Stepwise mutation of a nanobody against a cupin type-2 domain-containing protein

The target was a cupin type-2 domain-containing protein from Burkholderiales, or possibly one domain of it.

Target sequence: MDVLFTAPAIRLIAQGHGPSQCVPWHSHDNISDAFFCLSGRLRIATRAPDRIVLLDPGDSHTVPPGVAHFVSGEAGRPCEMLIVQGVGAYNYVAE

Starting nanobody (VHH), numbered sequentially along the chain: EVQLQASGGGLVQPGGSLRLSCAASGISVGTNVMSWYRQAPGKQREVVATITPVGITLYQDSVEGRFTISRDMAKNTVYLQMNSLKPEDTAVYFCNAKRVLGERANYWGQGTQVTVSS

Here is the predicted structure of the unmutated complex.
Amino acid sequence: MDVLFTAPAIRLIAQGHGPSQCVPWHSHDNISDAFFCLSGRLRIATRAPDRIVLLDPGDSHTVPPGVAHFVSGEAGRPCEMLIVQGVGAYNYVAE
Amino acid sequence: EVQLQASGGGLVQPGGSLRLSCAASGISVGTNVMSWYRQAPGKQREVVATITPVGITLYQDSVEGRFTISRDMAKNTVYLQMNSLKPEDTAVYFCNAKRVLGERANYWGQGTQVTVSS
């Protein structure tokens, strides 16, 4: 994880996953995560609502505050992404 | 060899406008995260605007609505259009490129001075 931009209400992160790497189930109380696929294929699973979203390069998806999510490469394959986190105080709630 | 050539700085009155250019070679402005940073005397260098490979732009709160980052893929050049300039915008402005696909890299250009005074 590489933080590329920080301002009071916004962080820009570059994130790569090797084979089988993932971000485990978690949520944020006050911020959204906007995911942008750069390479590979991203798999974003959510709870409440229960969904799986697949992103190809150029696709995006935003997870609202309070929504638990799990992020990986589809089929455990390598992927790279940008994440824009915005508004509110940052926290990380492991689930 | 990566080079980032920033230009377009100068002296301008409050409320005026300037356009900065960053001509890149050795990298693509379309596949790197391109940013403008600034550093005022006695202060830390801070990011003011960023454009990502997917075309998303981000701005520091103090410049949002007044500054616009853009790029021209054919010229491999990034711009910062600076409108409604204020004395607090006075700084040396730097072009930055970060590689985010594959091995990470971070490149800096030379600065260009922007001075806003009456």
């Amino acid at each position: 994880m590489d933080v590329l931009f920080t301002a009071p209400a916004i962080r820009l992160i570059a994130q790569g996953h090797g084979p089988s790497q993932c971000v485990p189930w978690h949520s944020h109380d006050n911020i959204s995560d906007a995911f942008f696929c750069l390479s590979g294929r991203l798999r974003i699973a959510t709870r409440a609502p229960d969904r799986i979203v697949l992103l190809d390069p150029g696709d995006s998806h935003t997870v609202p505050p309070g929504v638990a999510h799990f992020v990986s490469g589809e089929a455990g394959r390598p992927c790279e992404m940008l994440i824009v986190q915005g508004v509110g105080a940052y926290n990380y709630v492991a689930e | 060899e990566v080079q980032l050539q920033a230009s377009g700085g100068g002296l301008v009155q409050p409320g005026g406008s300037l356009r900065l250019s960053c001509a890149a070679s050795g990298i693509s402005v379309g596949t790197n995260v391109m940013s403008w940073y600034r550093q005022a005397p006695g202060k830390q260098r801070e990011v003011v605007a960023t454009i990502t490979p997917v075309g998303i732009t981000l701005y520091q709160d103090s410049v949002e609505g007044r500054f616009t980052i853009s790029r021209d893929m054919a010229k491999n050049t990034v711009y910062l259009q600076m409108n409604s300039l204020k004395p607090e915008d006075t700084a040396v402005y730097f072009c930055n490129a970060k590689r985010v696909l594959g091995e990470r890299a971070n490149y800096w250009g030379q600065g260009t001075q922007v001075t806003v005074s009456s």

All structures and binding effects described here were computed rather than measured.

Step 1 introduced p.Lys98Arg/p.Arg104Ser into CDR3 and was strongly disfavored by the calculation relative to the parent (the best design so far, here the starting nanobody). Binder Lys98 had rested against target Leu4, while binder Arg104 had packed against target Asp2 and formed a salt bridge with it. The variant could not be placed reliably, so its contacts were unknown. Serine cannot supply that charge pair, although either mutation could have been responsible.

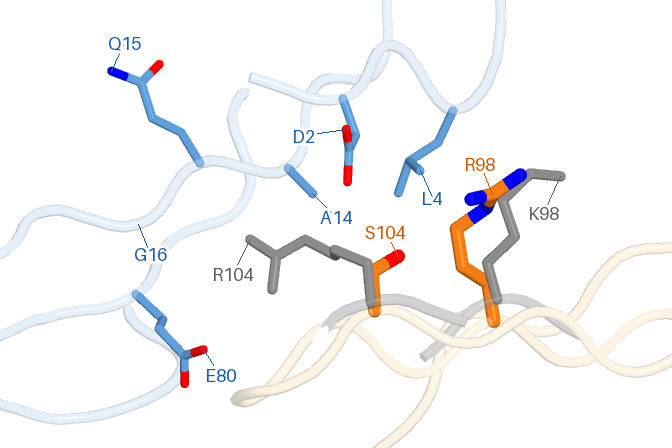
Binder p.Lys98Arg/p.Arg104Ser near target Asp2, Leu4 and Glu80, with old side chains in gray, new ones in orange and target residues in blue. Here and below, any dashes link polar atoms that lie close in one sampled model; some don't hold up in repeat predictions, and the text doesn't count them.

In step 2, p.Thr50Arg/p.Val54Ile/p.Ile56Leu in CDR2 was heavily disfavored. In the parent, binder Thr50 lay against target Phe5, and binder Val54 and Ile56 against target Phe36. No dependable complex emerged for the variant. A long, charged arginine at a nonpolar contact was the most drastic change and a plausible cause, but it was not tested alone.

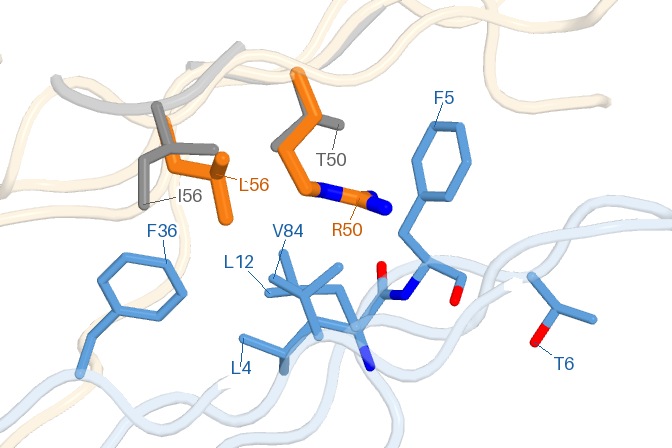
Binder p.Thr50Arg/p.Ile56Leu, overlaid on the parent's pose, near target Phe5, Leu12 and Phe36.

Step 3 combined p.Pro53Asp/p.Leu58Ile/p.Arg104Asn, which the calculation disfavored by a wide margin. Binder Pro53 had only grazed target Leu38 and Leu82, binder Leu58 had packed against target Ile10 and Leu12, and binder Arg104 had paired with target Asp2. The new binding mode was uncertain. A carboxylate beside leucines, altered branching and removal of the positive charge were all possible costs.

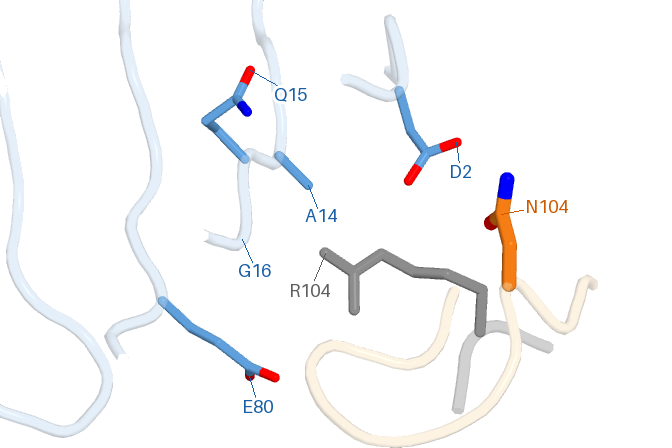
Binder p.Arg104Asn, overlaid on the parent's pose, near target Asp2, Ala14 and Glu80.

Step 4, p.Thr52Met/p.Leu58Phe/p.Leu101Asn, was strongly disfavored. Binder Thr52 had sat against target Leu12 and Leu82, binder Leu58 against target Ile10 and Leu12, and binder Leu101 against target Leu38 and Glu80. Enlarging two CDR2 side chains that shared target Leu12 may have crowded the interface, but there was no trustworthy model to confirm this.

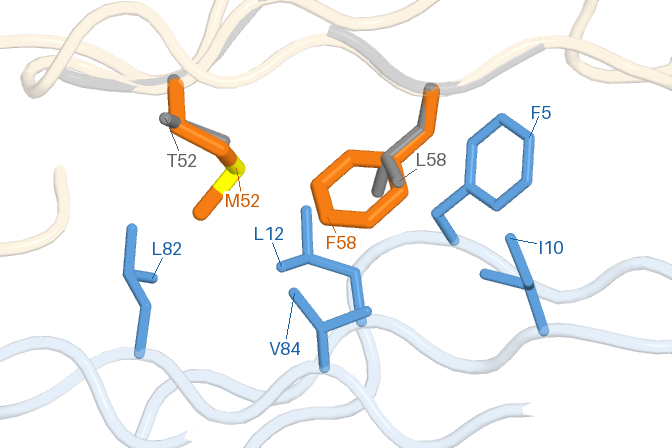
Binder p.Thr52Met/p.Leu58Phe, overlaid on the parent's pose, near target Ile10, Leu12 and Leu82.

Step 5 made the single CDR2 mutation p.Val54Phe, which was favored and became the parent. Valine had reached only target Phe36, whereas phenylalanine also covered target Leu38, Gly58 and Leu82. The larger ring presumably filled this hydrophobic patch more completely. Elsewhere, binder Gln60 gained a hydrogen bond to the backbone of target Thr6, and binder Asp61 and Val100 met target Pro8 and Leu82, respectively. Packing was lost between binder Leu101 and target Glu80, and between binder Arg104 and target Asp2.

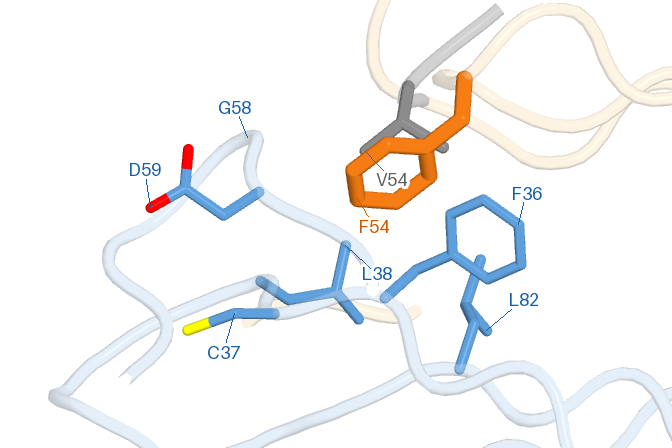
Binder p.Val54Phe with target Phe36, Leu38, Gly58 and Leu82.

In step 6, p.Phe54Trp/p.Tyr59Leu/p.Lys98Met was sharply disfavored against the new parent. Binder Tyr59 had only brushed target Phe5 and Ala7, as binder Lys98 had target Leu4, whereas binder Phe54 was well packed. Tryptophan may have been too large for the patch around target Phe36, but the variant had no well-defined pose and the mutations were not separated.

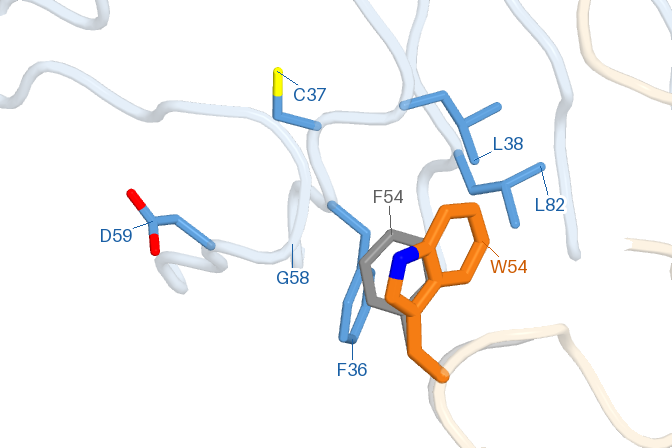
Binder p.Phe54Trp, overlaid on the parent's pose, near target Phe36, Leu38 and Leu82.

Step 7 tested p.Leu58Phe alone, and the calculation disfavored it. The ring kept the leucine's contacts with target Phe5, Ile10 and Leu12 and added target Val84. However, binder Gln60 lost its hydrogen bond to target Thr6, and binder Asp61 left target Pro8. The extra bulk apparently displaced the neighboring stretch of the binder, costing more than the added packing returned.

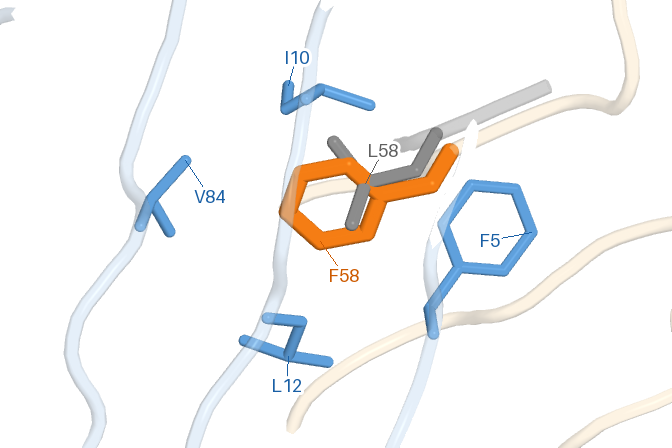
Binder p.Leu58Phe with target Phe5, Ile10, Leu12 and Val84.

The mutation in step 8, p.Thr52Lys, was strongly disfavored. The binder's compact threonine had fitted against target Leu12 and Leu82, and with lysine no reliable complex was predicted. These leucines probably offered neither room for a long side chain nor compensation for burying its charge.

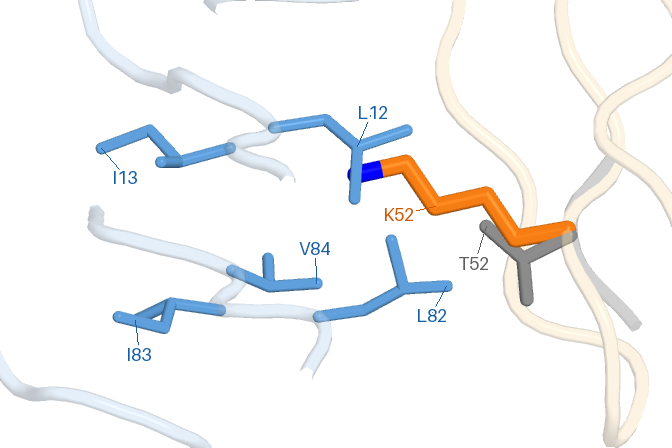
Binder p.Thr52Lys, overlaid on the parent's pose, near target Leu12, Leu82 and Val84.

Step 9 introduced p.Phe54Ala, which was disfavored by a large margin. A methyl group could hardly span target Phe36, Leu38, Gly58 and Leu82 as the ring had, and the binder's placement became uncertain. Together with step 5, this suggested that the site rewarded increasing nonpolar surface from alanine through valine to phenylalanine.

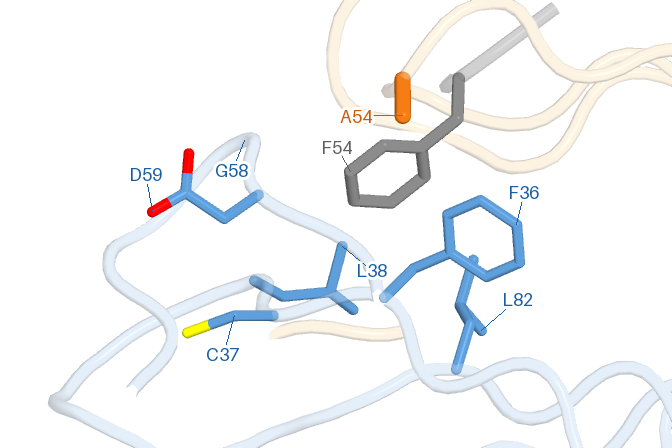
Binder p.Phe54Ala with target Phe36, Leu38, Gly58 and Leu82.

With p.Ile56Leu/p.Val100Ser/p.Leu101Tyr, step 10 gave a heavily disfavored variant. Binder Ile56 had contacted target Phe36, binder Val100 had contacted target Ala14, Leu38 and Leu82, and binder Leu101 had shared target Leu38. New contacts could not be assigned. Polar serine may have suited that nonpolar surface poorly, although the other mutations could also have contributed.

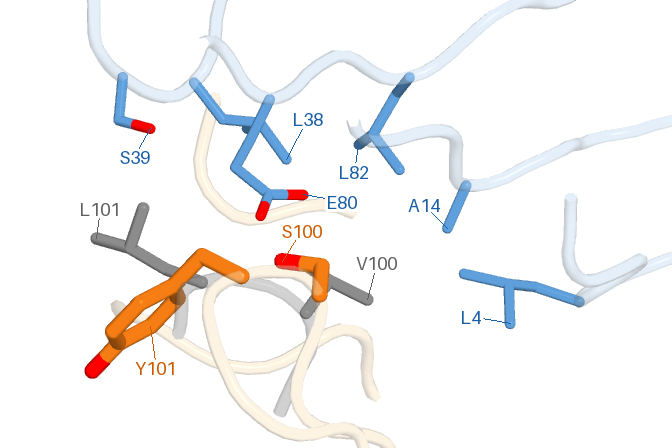
Binder p.Val100Ser/p.Leu101Tyr with target Ala14, Leu38, Glu80 and Leu82.

Step 11, p.Pro53Leu/p.Lys98Tyr, was favored by the calculation, and both mutations were carried forward. Binder Pro53 and Lys98 had made only glancing contact with target Leu82 and Leu4, respectively. Binder Leu53 now packed against target Leu38, while binder Tyr98 lay across target Asp2, Leu4 and Ala14 and hydrogen-bonded to the aspartate. A ring tipped with a hydroxyl seemed well matched to this mixed surface, although either mutation could have supplied the gain. Binder Val33 also reached target Leu82, whereas binder Val100 left target Ala14 and Leu82, and binder Gly102 lost a backbone hydrogen bond to target Glu80.

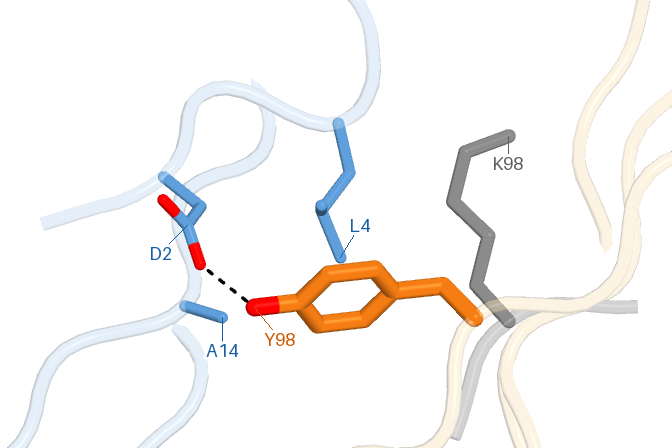
Binder p.Lys98Tyr with target Asp2, Leu4 and Ala14.

In step 12, p.Tyr59Ile/p.Glu103Arg was essentially neutral, and the parent was retained. Binder residue 59 skimmed target Phe5 as either tyrosine or isoleucine, and binder residue 103 had no persistent target contact with either charge. Their peripheral locations probably explained why even a charge reversal was tolerated.

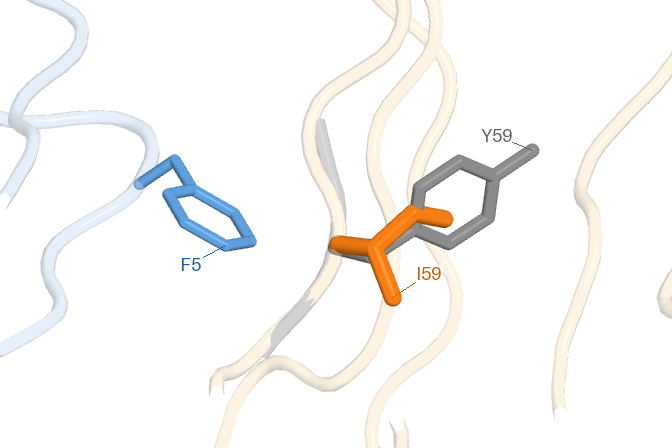
Binder p.Tyr59Ile with target Phe5.

Step 13, p.Ile56Val, was neither clearly favored nor disfavored and was not kept. Valine preserved the isoleucine's packing against target Phe36, although binder Val33 lost contact with target Leu82. The extra carbon of isoleucine therefore appeared dispensable.

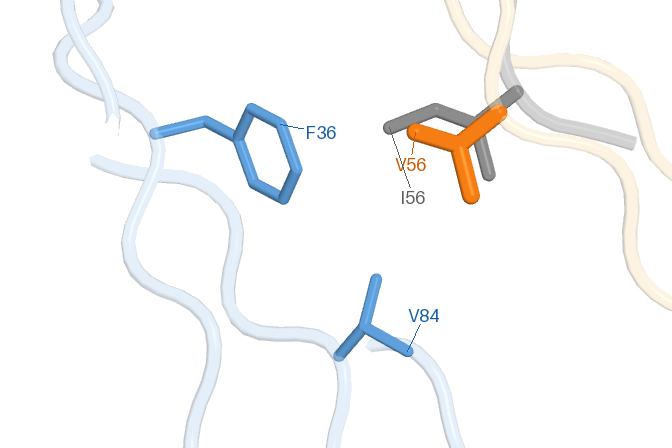
Binder p.Ile56Val with target Phe36 and Val84.

Step 14 brought together p.Tyr59Ile/p.Leu101Thr/p.Arg104Phe; the calculation favored the set, and it became the parent. Binder Arg104 had formed salt bridges with target Asp2 and Glu80 and rested on target Ala14. Phenylalanine instead packed across target Ala14, Gln15, Leu38 and Glu80. Binder Thr101 gave up the leucine's contact with target Leu38, and binder Ile59 remained marginal at target Phe5. The ring's broader packing may have outweighed the salt bridges, which often add little when exposed to water, but its effect was not isolated.

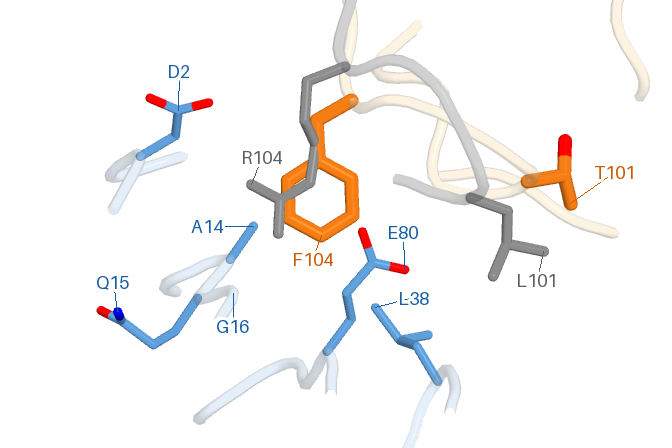
Binder p.Leu101Thr/p.Arg104Phe with target Asp2, Ala14, Gln15, Leu38 and Glu80.

In step 15, p.Thr52Trp/p.Phe104Asn was strongly disfavored. Binder Thr52 had adjoined target Leu12 and Leu82, and binder Phe104 had covered the surface around target Ala14 and Leu38. No convincing pose was found for the variant. Tryptophan could have overfilled the first site and asparagine left the second uncovered, but their shares were unknown.

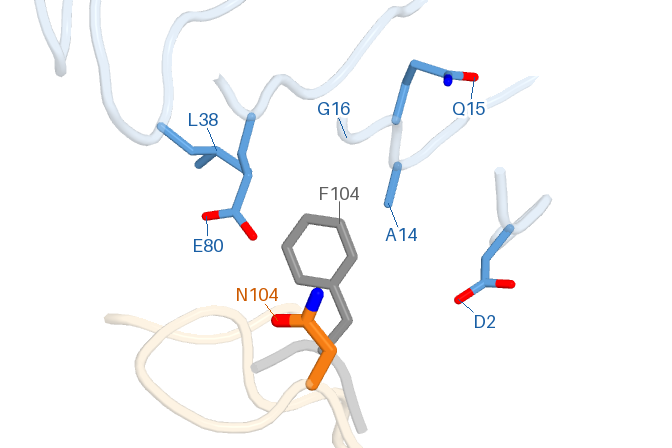
Binder p.Phe104Asn, overlaid on the parent's pose, near target Ala14, Gln15, Leu38 and Glu80.

Step 16 consisted of p.Tyr98Asn, which the calculation disfavored. Asparagine still touched target Leu4 but lost the hydrogen bond to target Asp2 and the packing against target Asp2 and Ala14. CDR3 contacts also shifted: binder Val100 regained target Ala14 and Leu82, binder Thr101 met target Leu38, and binder Phe104 left target Leu38 and Glu80. This single mutation supported a role for the tyrosine itself, probably through its reach and perhaps by organizing the loop.

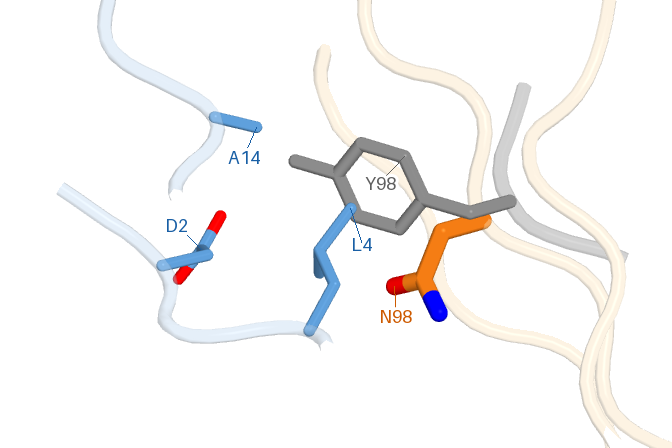
Binder p.Tyr98Asn with target Asp2, Leu4 and Ala14.

The pair in step 17, p.Leu58Trp/p.Phe104Arg, was greatly disfavored. Binder Leu58 had nestled among target Phe5, Ile10 and Leu12, and binder Phe104 had spanned target Ala14, Gln15, Leu38 and Glu80. The variant's contacts were unresolved. Earlier parents had accommodated Arg104, and phenylalanine had already been unfavorable at binder position 58, so the still larger tryptophan was the likelier main cause.

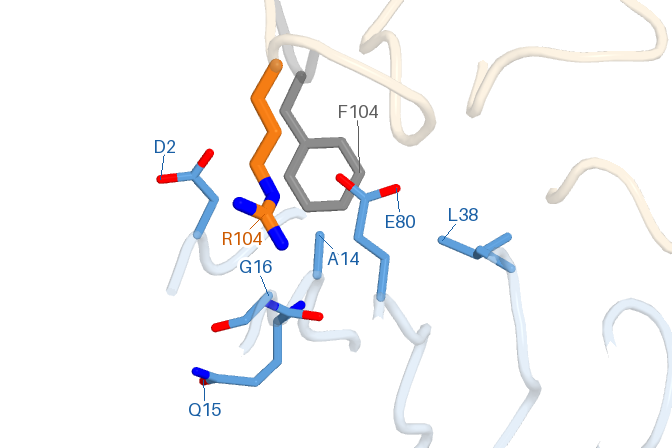
Binder p.Phe104Arg, overlaid on the parent's pose, near target Asp2, Ala14, Leu38 and Glu80.

Step 18 introduced p.Thr52Asp and was heavily disfavored. Threonine had packed against target Leu12 and Leu82, whereas the aspartate variant could not be positioned with confidence. Because the two residues are similar in size, the penalty probably arose from placing a charge against these leucines, consistent with the lysine result, or from losing the threonine's methyl group.

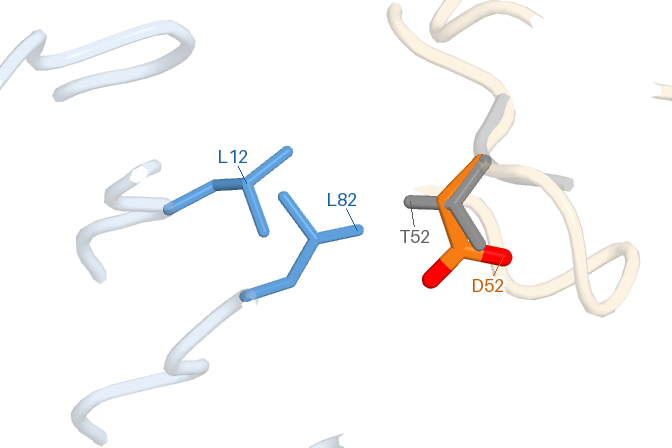
Binder p.Thr52Asp, overlaid on the parent's pose, near target Leu12 and Leu82.

In step 19, p.Ile59Tyr/p.Gly102Leu was strongly disfavored by the calculation. Binder Ile59 and Gly102 had only lightly touched target Phe5 and Glu80, respectively, and the variant gave no reliable model, so contacts did not explain the result. Since earlier parents had carried Tyr59, the binder's CDR3 may have needed the small size or backbone freedom of glycine.

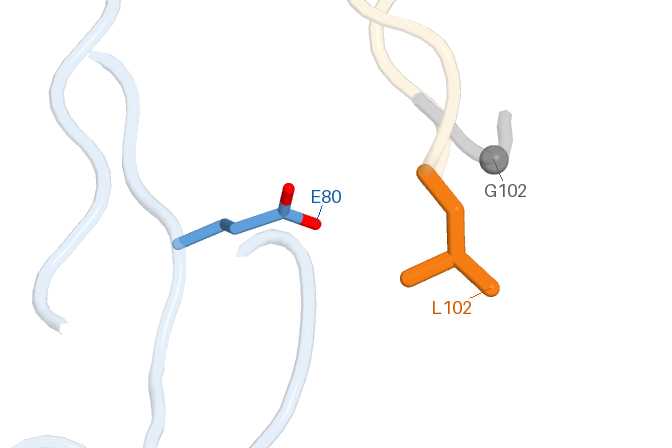
Binder p.Gly102Leu, overlaid on the parent's pose, near target Glu80.

The best design overall was that of step 14, carrying p.Pro53Leu/p.Val54Phe/p.Tyr59Ile/p.Lys98Tyr/p.Leu101Thr/p.Arg104Phe. It was strongly favored over the starting nanobody, and its interface was predicted with confidence.

Final sequence: EVQLQASGGGLVQPGGSLRLSCAASGISVGTNVMSWYRQAPGKQREVVATITLFGITLIQDSVEGRFTISRDMAKNTVYLQMNSLKPEDTAVYFCNAYRVTGEFANYWGQGTQVTVSS

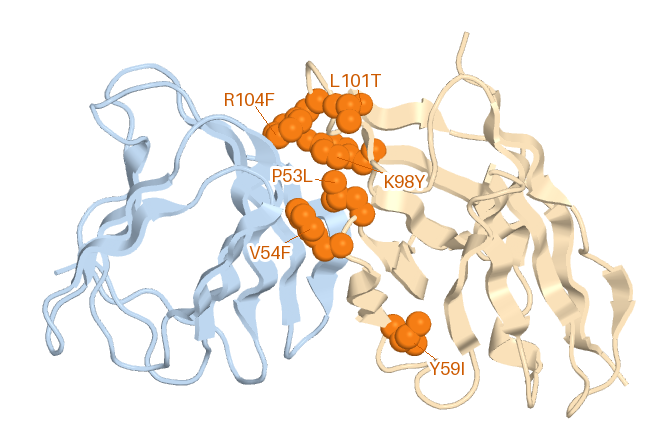
The whole final complex, with the target in pale blue, the binder in pale orange and side chains differing from the start as orange spheres.

Overall, the predictions favored a binder that covered the target's largely hydrophobic strands with closely fitted side chains. The clearest preferences were for phenylalanine at binder position 54, against target Phe36, Leu38 and Leu82, and tyrosine at position 98, packing against target Leu4 and Ala14 and hydrogen-bonding to target Asp2. Binder Leu53 and Phe104 extended the packing around target Leu38, although each was favored only alongside other mutations. Small, uncharged Thr52 and medium-sized Leu58 of the binder suited the surface around target Leu12, and isoleucine or valine served at position 56. Binder Val33, Val47, Thr50 and Val100 supplied further packing, and binder Gln60 a hydrogen bond to the target backbone.

The predictions argued against either charge at binder position 52, alanine at 54, phenylalanine at 58 and a short polar residue at 98. Bulky residues at 52, tryptophan at 54 or 58, and leucine in place of Gly102 also appeared unfavorable, though only on the evidence of combined mutations. Binder positions 59 and 103 seemed the most open to change without loss of predicted binding.